Side-chain substitutions in a minibinder against a Halobiforma protein

The target is a halobacterial output domain-containing protein from Halobiforma.

Target sequence: MVTNDCDRSPDEPLLRTERRESESILQTLVRAIAAAEGVPAAELEALYESVDAGALAELLEHADRRGTEVRVGFTVGEYDVVASLEETMTVHVYDGQ

Starting binder: SNFLWVEITSKNNIISVKLEDGKLSASVIVKDPNIPLGGEQILEITASMSRSEKAAIFRELIDMTDYYVESAEKISDNEVVIHAKKIKDENQ

Co-folded model of the target and the binder:
């Protein structure tokens, strides 16, 4: 536990990224998680098409087409991920431990 | 821990969904103050769900943003009937 006003770890993300114009929503999610884990995004992308991240990407793509605002949060390994889809898509990754 | 939450915000309502330990729960908050609130309605599904089943549920929840909720009634432990009308701003 860090005490006083210098403790920002639980409330601040480890990283923040925005979806690029050339990326799919799944690619943005994978890039953010891969950056946090320090591994190549290509190693993660195929894995996530068959798990909850793939279903989540499909949800976000549907929302994007409809112009519906969506926020989602989930855990991956030791990280907490929050993706927000408003006018743009942003992803925040937090230390879940 | 396997925890997933989704918050869907539209002009007419806010839909919150949580998936925790295989249990899915959902609530709807109606933004229109002239519509009687049915209160929070929880649909609980305790089952392992495939990717396609999860995607179908999420798609239906997003599609509910085209509707406003008039009322909700719990029929059983596993079933809620939601009475809603599709929002029609234009004929097209």
């Amino acid at each position: 536990m860090v005490t006083n006003d210098c403790d920002r770890s639980p409330d601040e993300p480890l990283l923040r990224t925005e979806r690029r114009e050339s990326e799919s929503i799944l690619q943005t999610l994978v890039r953010a998680i891969a950056a946090a884990e320090g591994v190549p995004a290509a190693e993660l992308e195929a894995l996530y098409e068959s798990v909850d991240a793939g279903a989540l990407a499909e949800l976000l793509e549907h929302a994007d087409r409809r112009g519906t605002e969506v926020r989602v949060g989930f855990t991956v390994g030791e990280y907490d991920v929050v993706a927000s889809l408003e006018e743009t898509m942003t992803v925040h990754v937090y230390d879940g431990q | 821990s396997n925890f997933l939450w989704v918050e869907i915000t539209s002009k007419n309502n806010i839909i919150s969904v949580k998936l925790e330990d295989g249990k899915l729960s959902a609530s709807v908050i109606v933004k229109d103050p002239n519509i009687p609130l049915g209160g929070e309605q929880i649909l609980e599904i305790t089952a392992s769900m495939s990717r396609s089943e999860k995607a179908a549920i999420f798609r239906e929840l997003i599609d509910m943003t085209d509707y406003y909720v008039e009322s909700a009634e719990k029929i059983s432990d596993n079933e809620v009937v939601i009475h809603a009308k599709k929002i029609k701003d234009e004929n097209q």

All structures and binding effects described here come from computation, not experiment.

The first mutant is Trp5Gln + Ala55Glu. The binder's Trp5, in its first strand, lies against target Arg71, Val72, Gly73 and Val82, while its helical Ala55 grazes target Ala55 and Glu58. The mutant is a poorer predicted binder and cannot be placed reliably. Lost packing or repulsion from target Glu58 could be responsible, and the starting design remains the template.

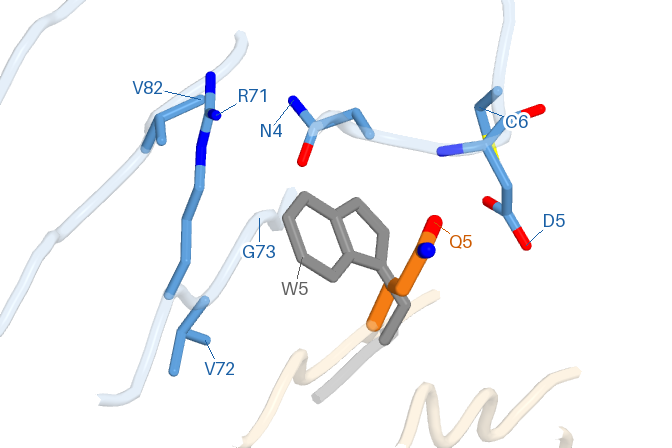
Trp5Gln near target Arg71, Val72, Gly73 and Val82, with the old side chain gray, the new one orange and target residues blue. Throughout, dashed lines are the polar contacts of just the one model drawn; the discussion ignores those that don't recur across predictions.

Val6Glu + Arg51Tyr replaces a valine touching target Leu59 and Val72 and a helical arginine salt-bridged to target Glu58. It ranks lower, with no dependable pose. Burying a charge among hydrophobic residues is a plausible cost.

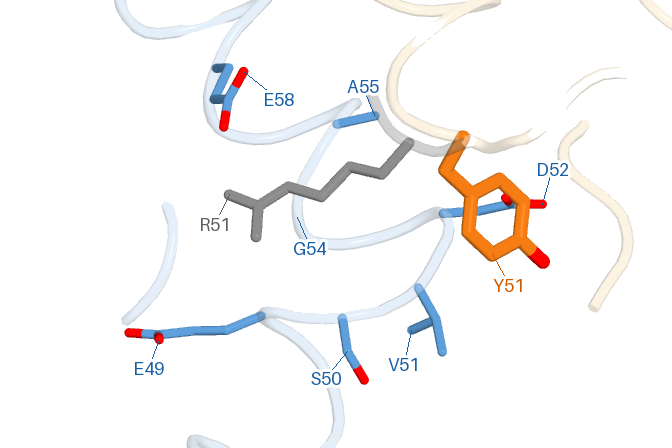
Arg51Tyr, overlaid on the template's pose, near target Glu49, Ala55 and Glu58.

Val6Thr + Arg51Glu revisits those positions, where Arg51 also hydrogen-bonds to the backbone of target Glu49. The prediction puts it behind and leaves its placement uncertain. Threonine makes a hydrophobic contact more polar, and glutamate may repel the nearby acids.

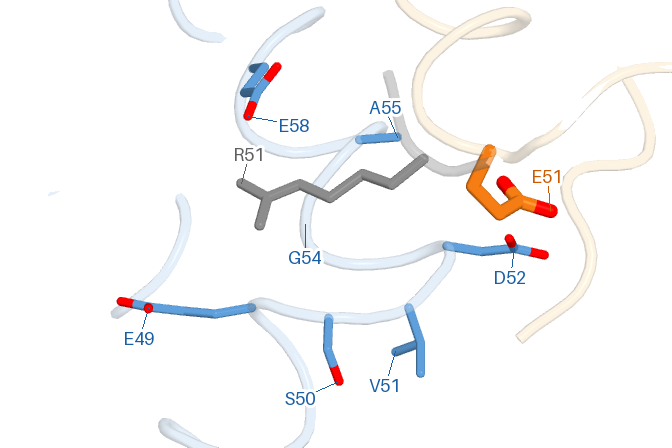
Arg51Glu, overlaid on the template's pose, near target Glu49, Asp52 and Glu58.

Trp5Glu + Tyr67Asp removes the indole lying across the target's strand and a loop tyrosine without stable target contact. This mutant ranks worse. No convincing complex emerges, so the contacts cannot show which substitution matters.

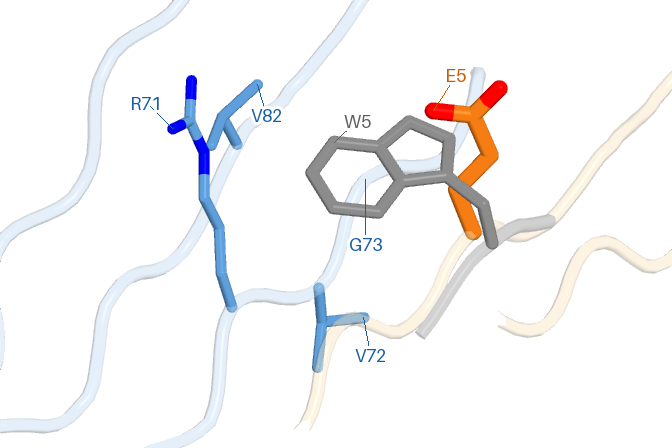
Trp5Glu near target Arg71, Gly73 and Val82.

In Thr9Asn + Ala55Leu, the threonine pairs through its backbone with target Glu69, and the alanine hardly reaches the target's helix. By the model, the mutant is far more likely to bind, and it becomes the template. Asn9 keeps the pairing, while Leu55 rests on target Ala55 and Leu56, plausibly filling space that alanine leaves empty. Elsewhere, binder Phe3 gains contact with target Gly73, Phe74 and Asp80, and Arg51 loses its packing against the helix.

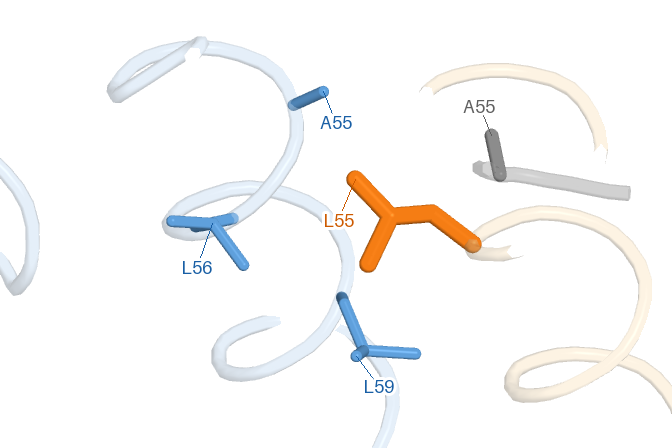
Ala55Leu near target Ala55, Leu56 and Leu59, with the old binder overlaid on the new pose.

Asn9Lys + Ile62Trp alters that backbone-paired position and a helical isoleucine nestled among target Leu59, His62, Ala63, Arg66, Thr68 and Val70. It ranks much lower, although Lys9 adds a salt bridge to target Glu69. Trp62 retains most of these neighbors, but binder Phe3 loses its packing, suggesting that the bulky ring shifts the interface.

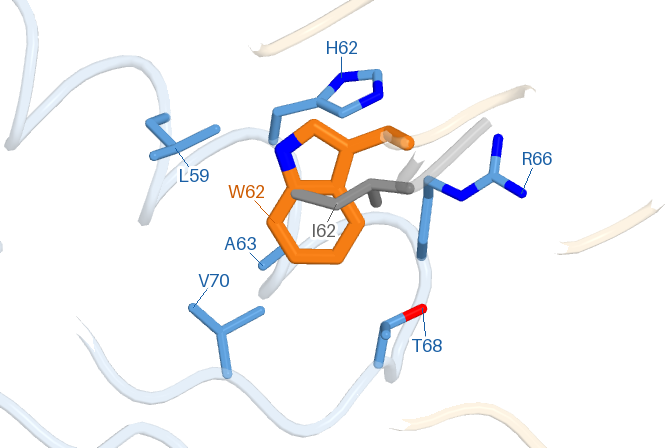
Ile62Trp among target Leu59, His62, Ala63, Arg66, Thr68 and Val70.

Next comes Trp5Glu + Ile57Val. The tryptophan still covers target Arg71 through Gly73, and the helical isoleucine has no lasting target contact. The mutant comes out ahead in the prediction, and both substitutions are kept. Glu5 preserves the backbone bond to target Gly73 and forms a salt bridge with Arg71, which may repay the lost packing. Trp5Glu ranked worse earlier, so its effect seems to depend on the template or the accompanying substitution.

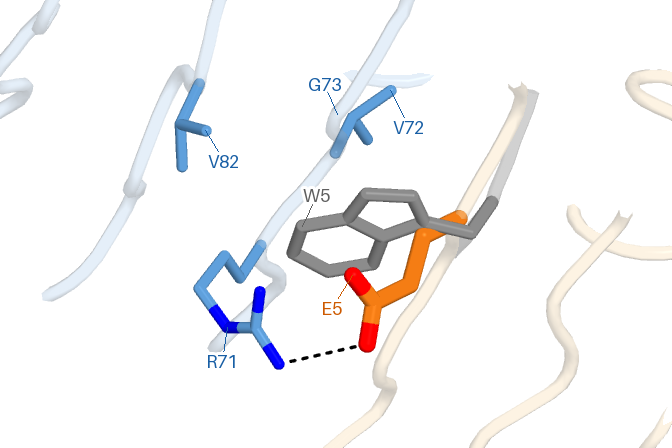
Trp5Glu beside target Arg71, Val72 and Gly73.

Arg51Asn + Ile62Glu changes an arginine that now only brushes target Leu56, Phe74 and Thr75, and the isoleucine seated between the target's helix and strand. The result is a much poorer predicted binder without a reliable pose. A carboxylate probably suits the partly hydrophobic pocket around Ile62 badly.

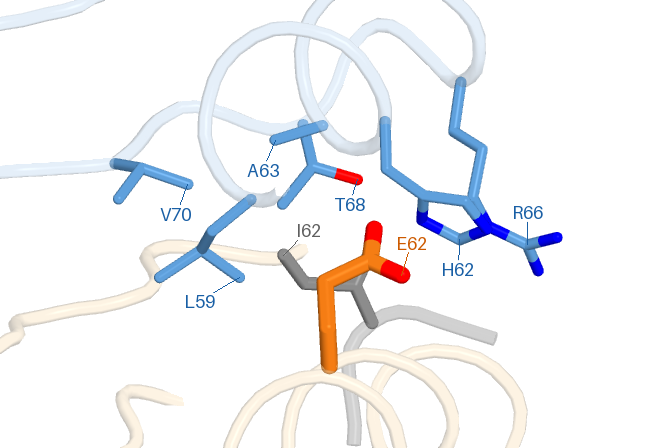
Ile62Glu near target Leu59, Ala63, Arg66 and Val70.

Glu5Ser + Glu7Asp shortens the binder glutamates that salt-bridge to target Arg71. It ranks far worse. The backbone bonds survive, but Ser5 has no salt bridge, and Asp7 keeps its bridge without packing against the arginine. Both charge and reach may matter here.

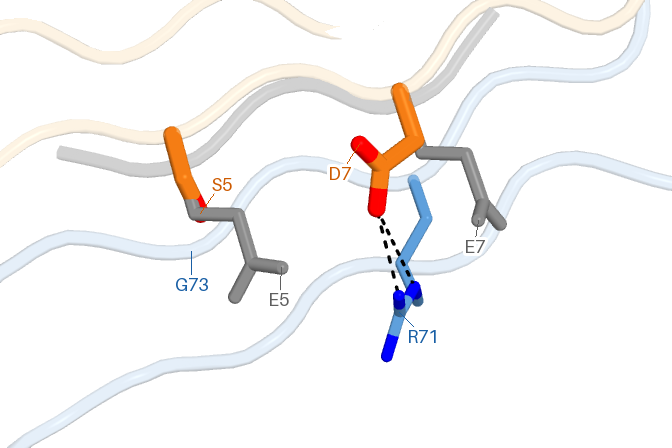
Glu5Ser and Glu7Asp beside target Arg71 and Gly73.

Gln41Lys + Ile42Ser affects the binder's fourth strand, where neither residue engages the target. The ranking is essentially unchanged, and the template stays. The new side chains also lie away from the target, although binder Arg51 picks up a salt bridge to target Asp52.

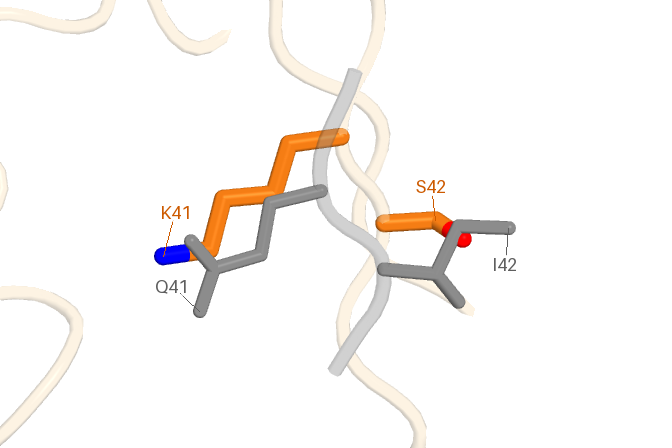
Gln41Lys and Ile42Ser, with no target residue near enough to draw.

Glu5Pro + Arg51Leu replaces the glutamate paired with target Arg71 and the loosely contacting arginine. The model finds this mutant much less likely to bind. Leu51 leans on target Asp52, and Pro5 keeps a backbone bond to Gly73 but loses the salt bridge. Proline also lacks an amide hydrogen and may strain the strand.

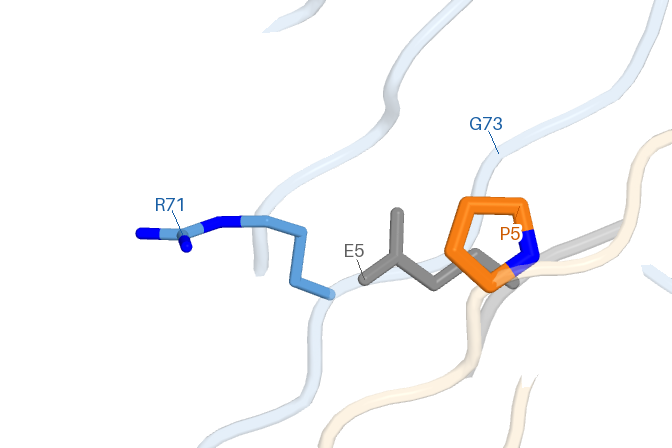
Glu5Pro beside target Arg71 and Gly73.

In Phe3Leu + Arg51Glu + Leu55Gln + Thr65Ala, the old Phe3 rests on target Gly73 and Phe74, and Leu55 on target Ala55 and Leu56. Binder Arg51 and Thr65 make only glancing contacts. The mutant falls far behind in the prediction. Leu3 scarcely reaches the strand, Gln55 loses target Leu56, Glu51 approaches the like-charged Asp52, and Glu5 loses its salt bridge. Together these probably outweigh the new contact between Ala65 and target Thr68.

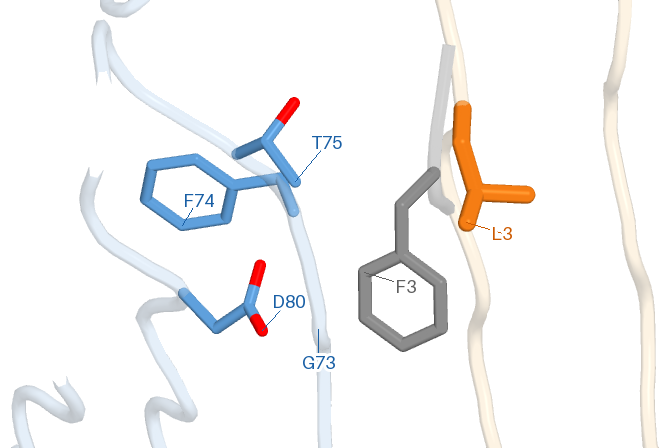
Phe3Leu near target Gly73, Phe74, Thr75 and Asp80.

Glu5Gln + Val6Ala + Arg51Leu + Phe58Ala changes the salt-bridging Glu5, the peripheral Arg51, and the valine and phenylalanine that both touch target Leu59. It ranks far lower, and its pose is uncertain. The alanines probably hollow out the hydrophobic center, while glutamine removes a charge facing target Arg71.

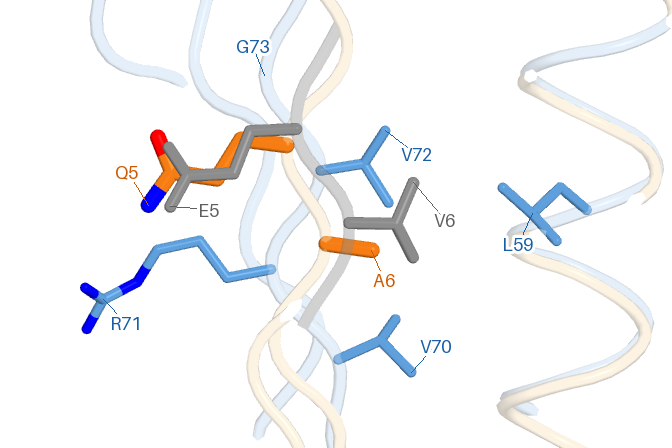
Glu5Gln and Val6Ala near target Leu59, Arg71, Val72 and Gly73.

Asn9Thr + Ile42Ser + Arg51Leu + Glu70Phe covers an asparagine hydrogen-bonded to target Glu69, the arginine skimming target Leu56, and two strand residues outside the interface. This is a better predicted binder and becomes the template. Thr9 keeps the backbone pairing, Leu51 lies against target Asp52, and binder Ile62 regains target Leu59. Ser42 and Phe70 make no stable target contact. Closer packing may help, but no single substitution can be credited.

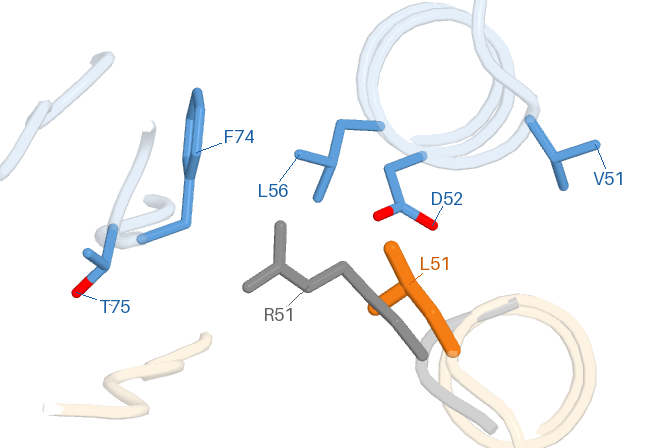
Arg51Leu near target Asp52, Leu56, Phe74 and Thr75.

In Thr9Asn + Ile35Val + Tyr67Asp + Asn91Ser, Thr9 pairs with target Glu69, Tyr67 grazes target Arg66, and the other loop residues stand clear. The mutant ranks about level and is not adopted. Asn9 holds the same backbone bond, and the new loop residues stay off the target. Position 9 thus seems to accept either residue, which points toward Ala55Leu as the source of the earlier large gain.

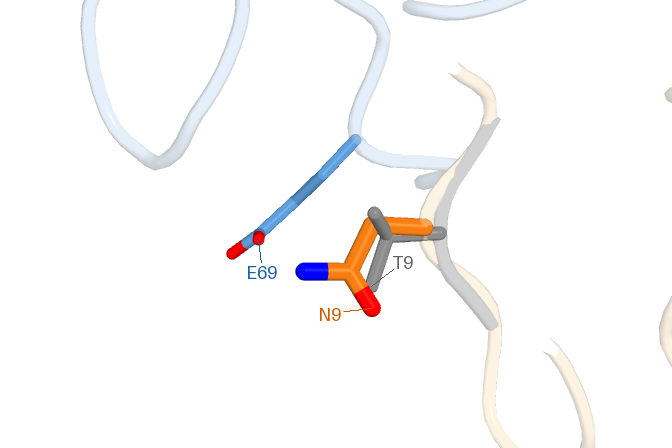
Thr9Asn beside target Glu69.

Ile62Lys + Asp63Asn replaces the pocket-filling isoleucine and an aspartate that hydrogen-bonds to target His62 and salt-bridges to Arg66. It ranks much worse. Lys62 gains a hydrogen bond to target Thr68 but loses Leu59 and Val70 and brings positive charge near Arg66, while Asn63 keeps only slight contact. Both packing and charge matching appear to suffer.

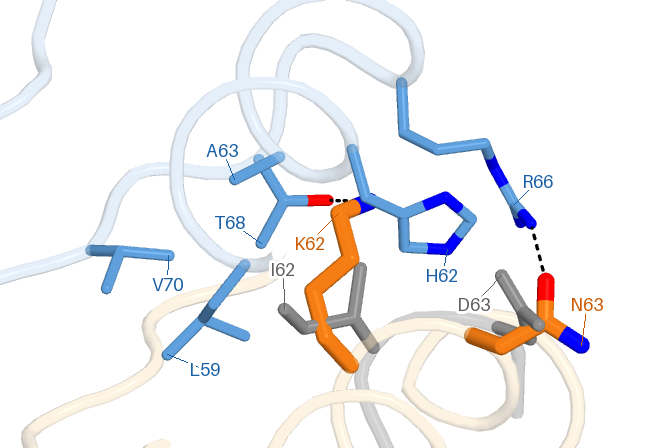
Ile62Lys and Asp63Asn near target Leu59, His62, Arg66, Thr68 and Val70.

The best design carries Trp5Glu + Ile42Ser + Arg51Leu + Ala55Leu + Ile57Val + Glu70Phe. It is a far better predicted binder than the starting design, with a confidently modelled interface.

Final binder: SNFLEVEITSKNNIISVKLEDGKLSASVIVKDPNIPLGGEQSLEITASMSLSEKLAVFRELIDMTDYYVFSAEKISDNEVVIHAKKIKDENQ

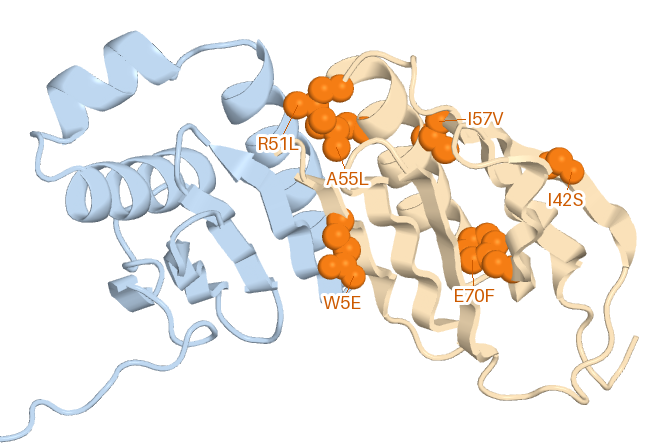
The final complex, with the target pale blue, the binder pale orange and side chains that differ from the start as orange spheres.

The predictions favor a binder strand whose backbone pairs with the target from Glu69 to Thr75. Along it, they favor aromatic Phe3 against target Gly73 and Phe74, hydrophobic Val6 against Leu59 and Val72, and long acidic side chains at binder positions 5 and 7 facing Arg71. Position 9 can be threonine or asparagine.

On the binder's helix, they favor Leu55 against target Ala55 and Leu56, Phe58 against Leu59, and medium-sized, hydrophobic Ile62 between the target's helix and strand. Binder Asp63 complements target Arg66, and leucine is accommodated at position 51.

Because substitutions were tested in combination, these preferences are inferences. The predictions argue against proline at binder position 5, small or polar replacements in the hydrophobic center, a bulky or charged residue at 62, and glutamate at 51 beside the target's acids.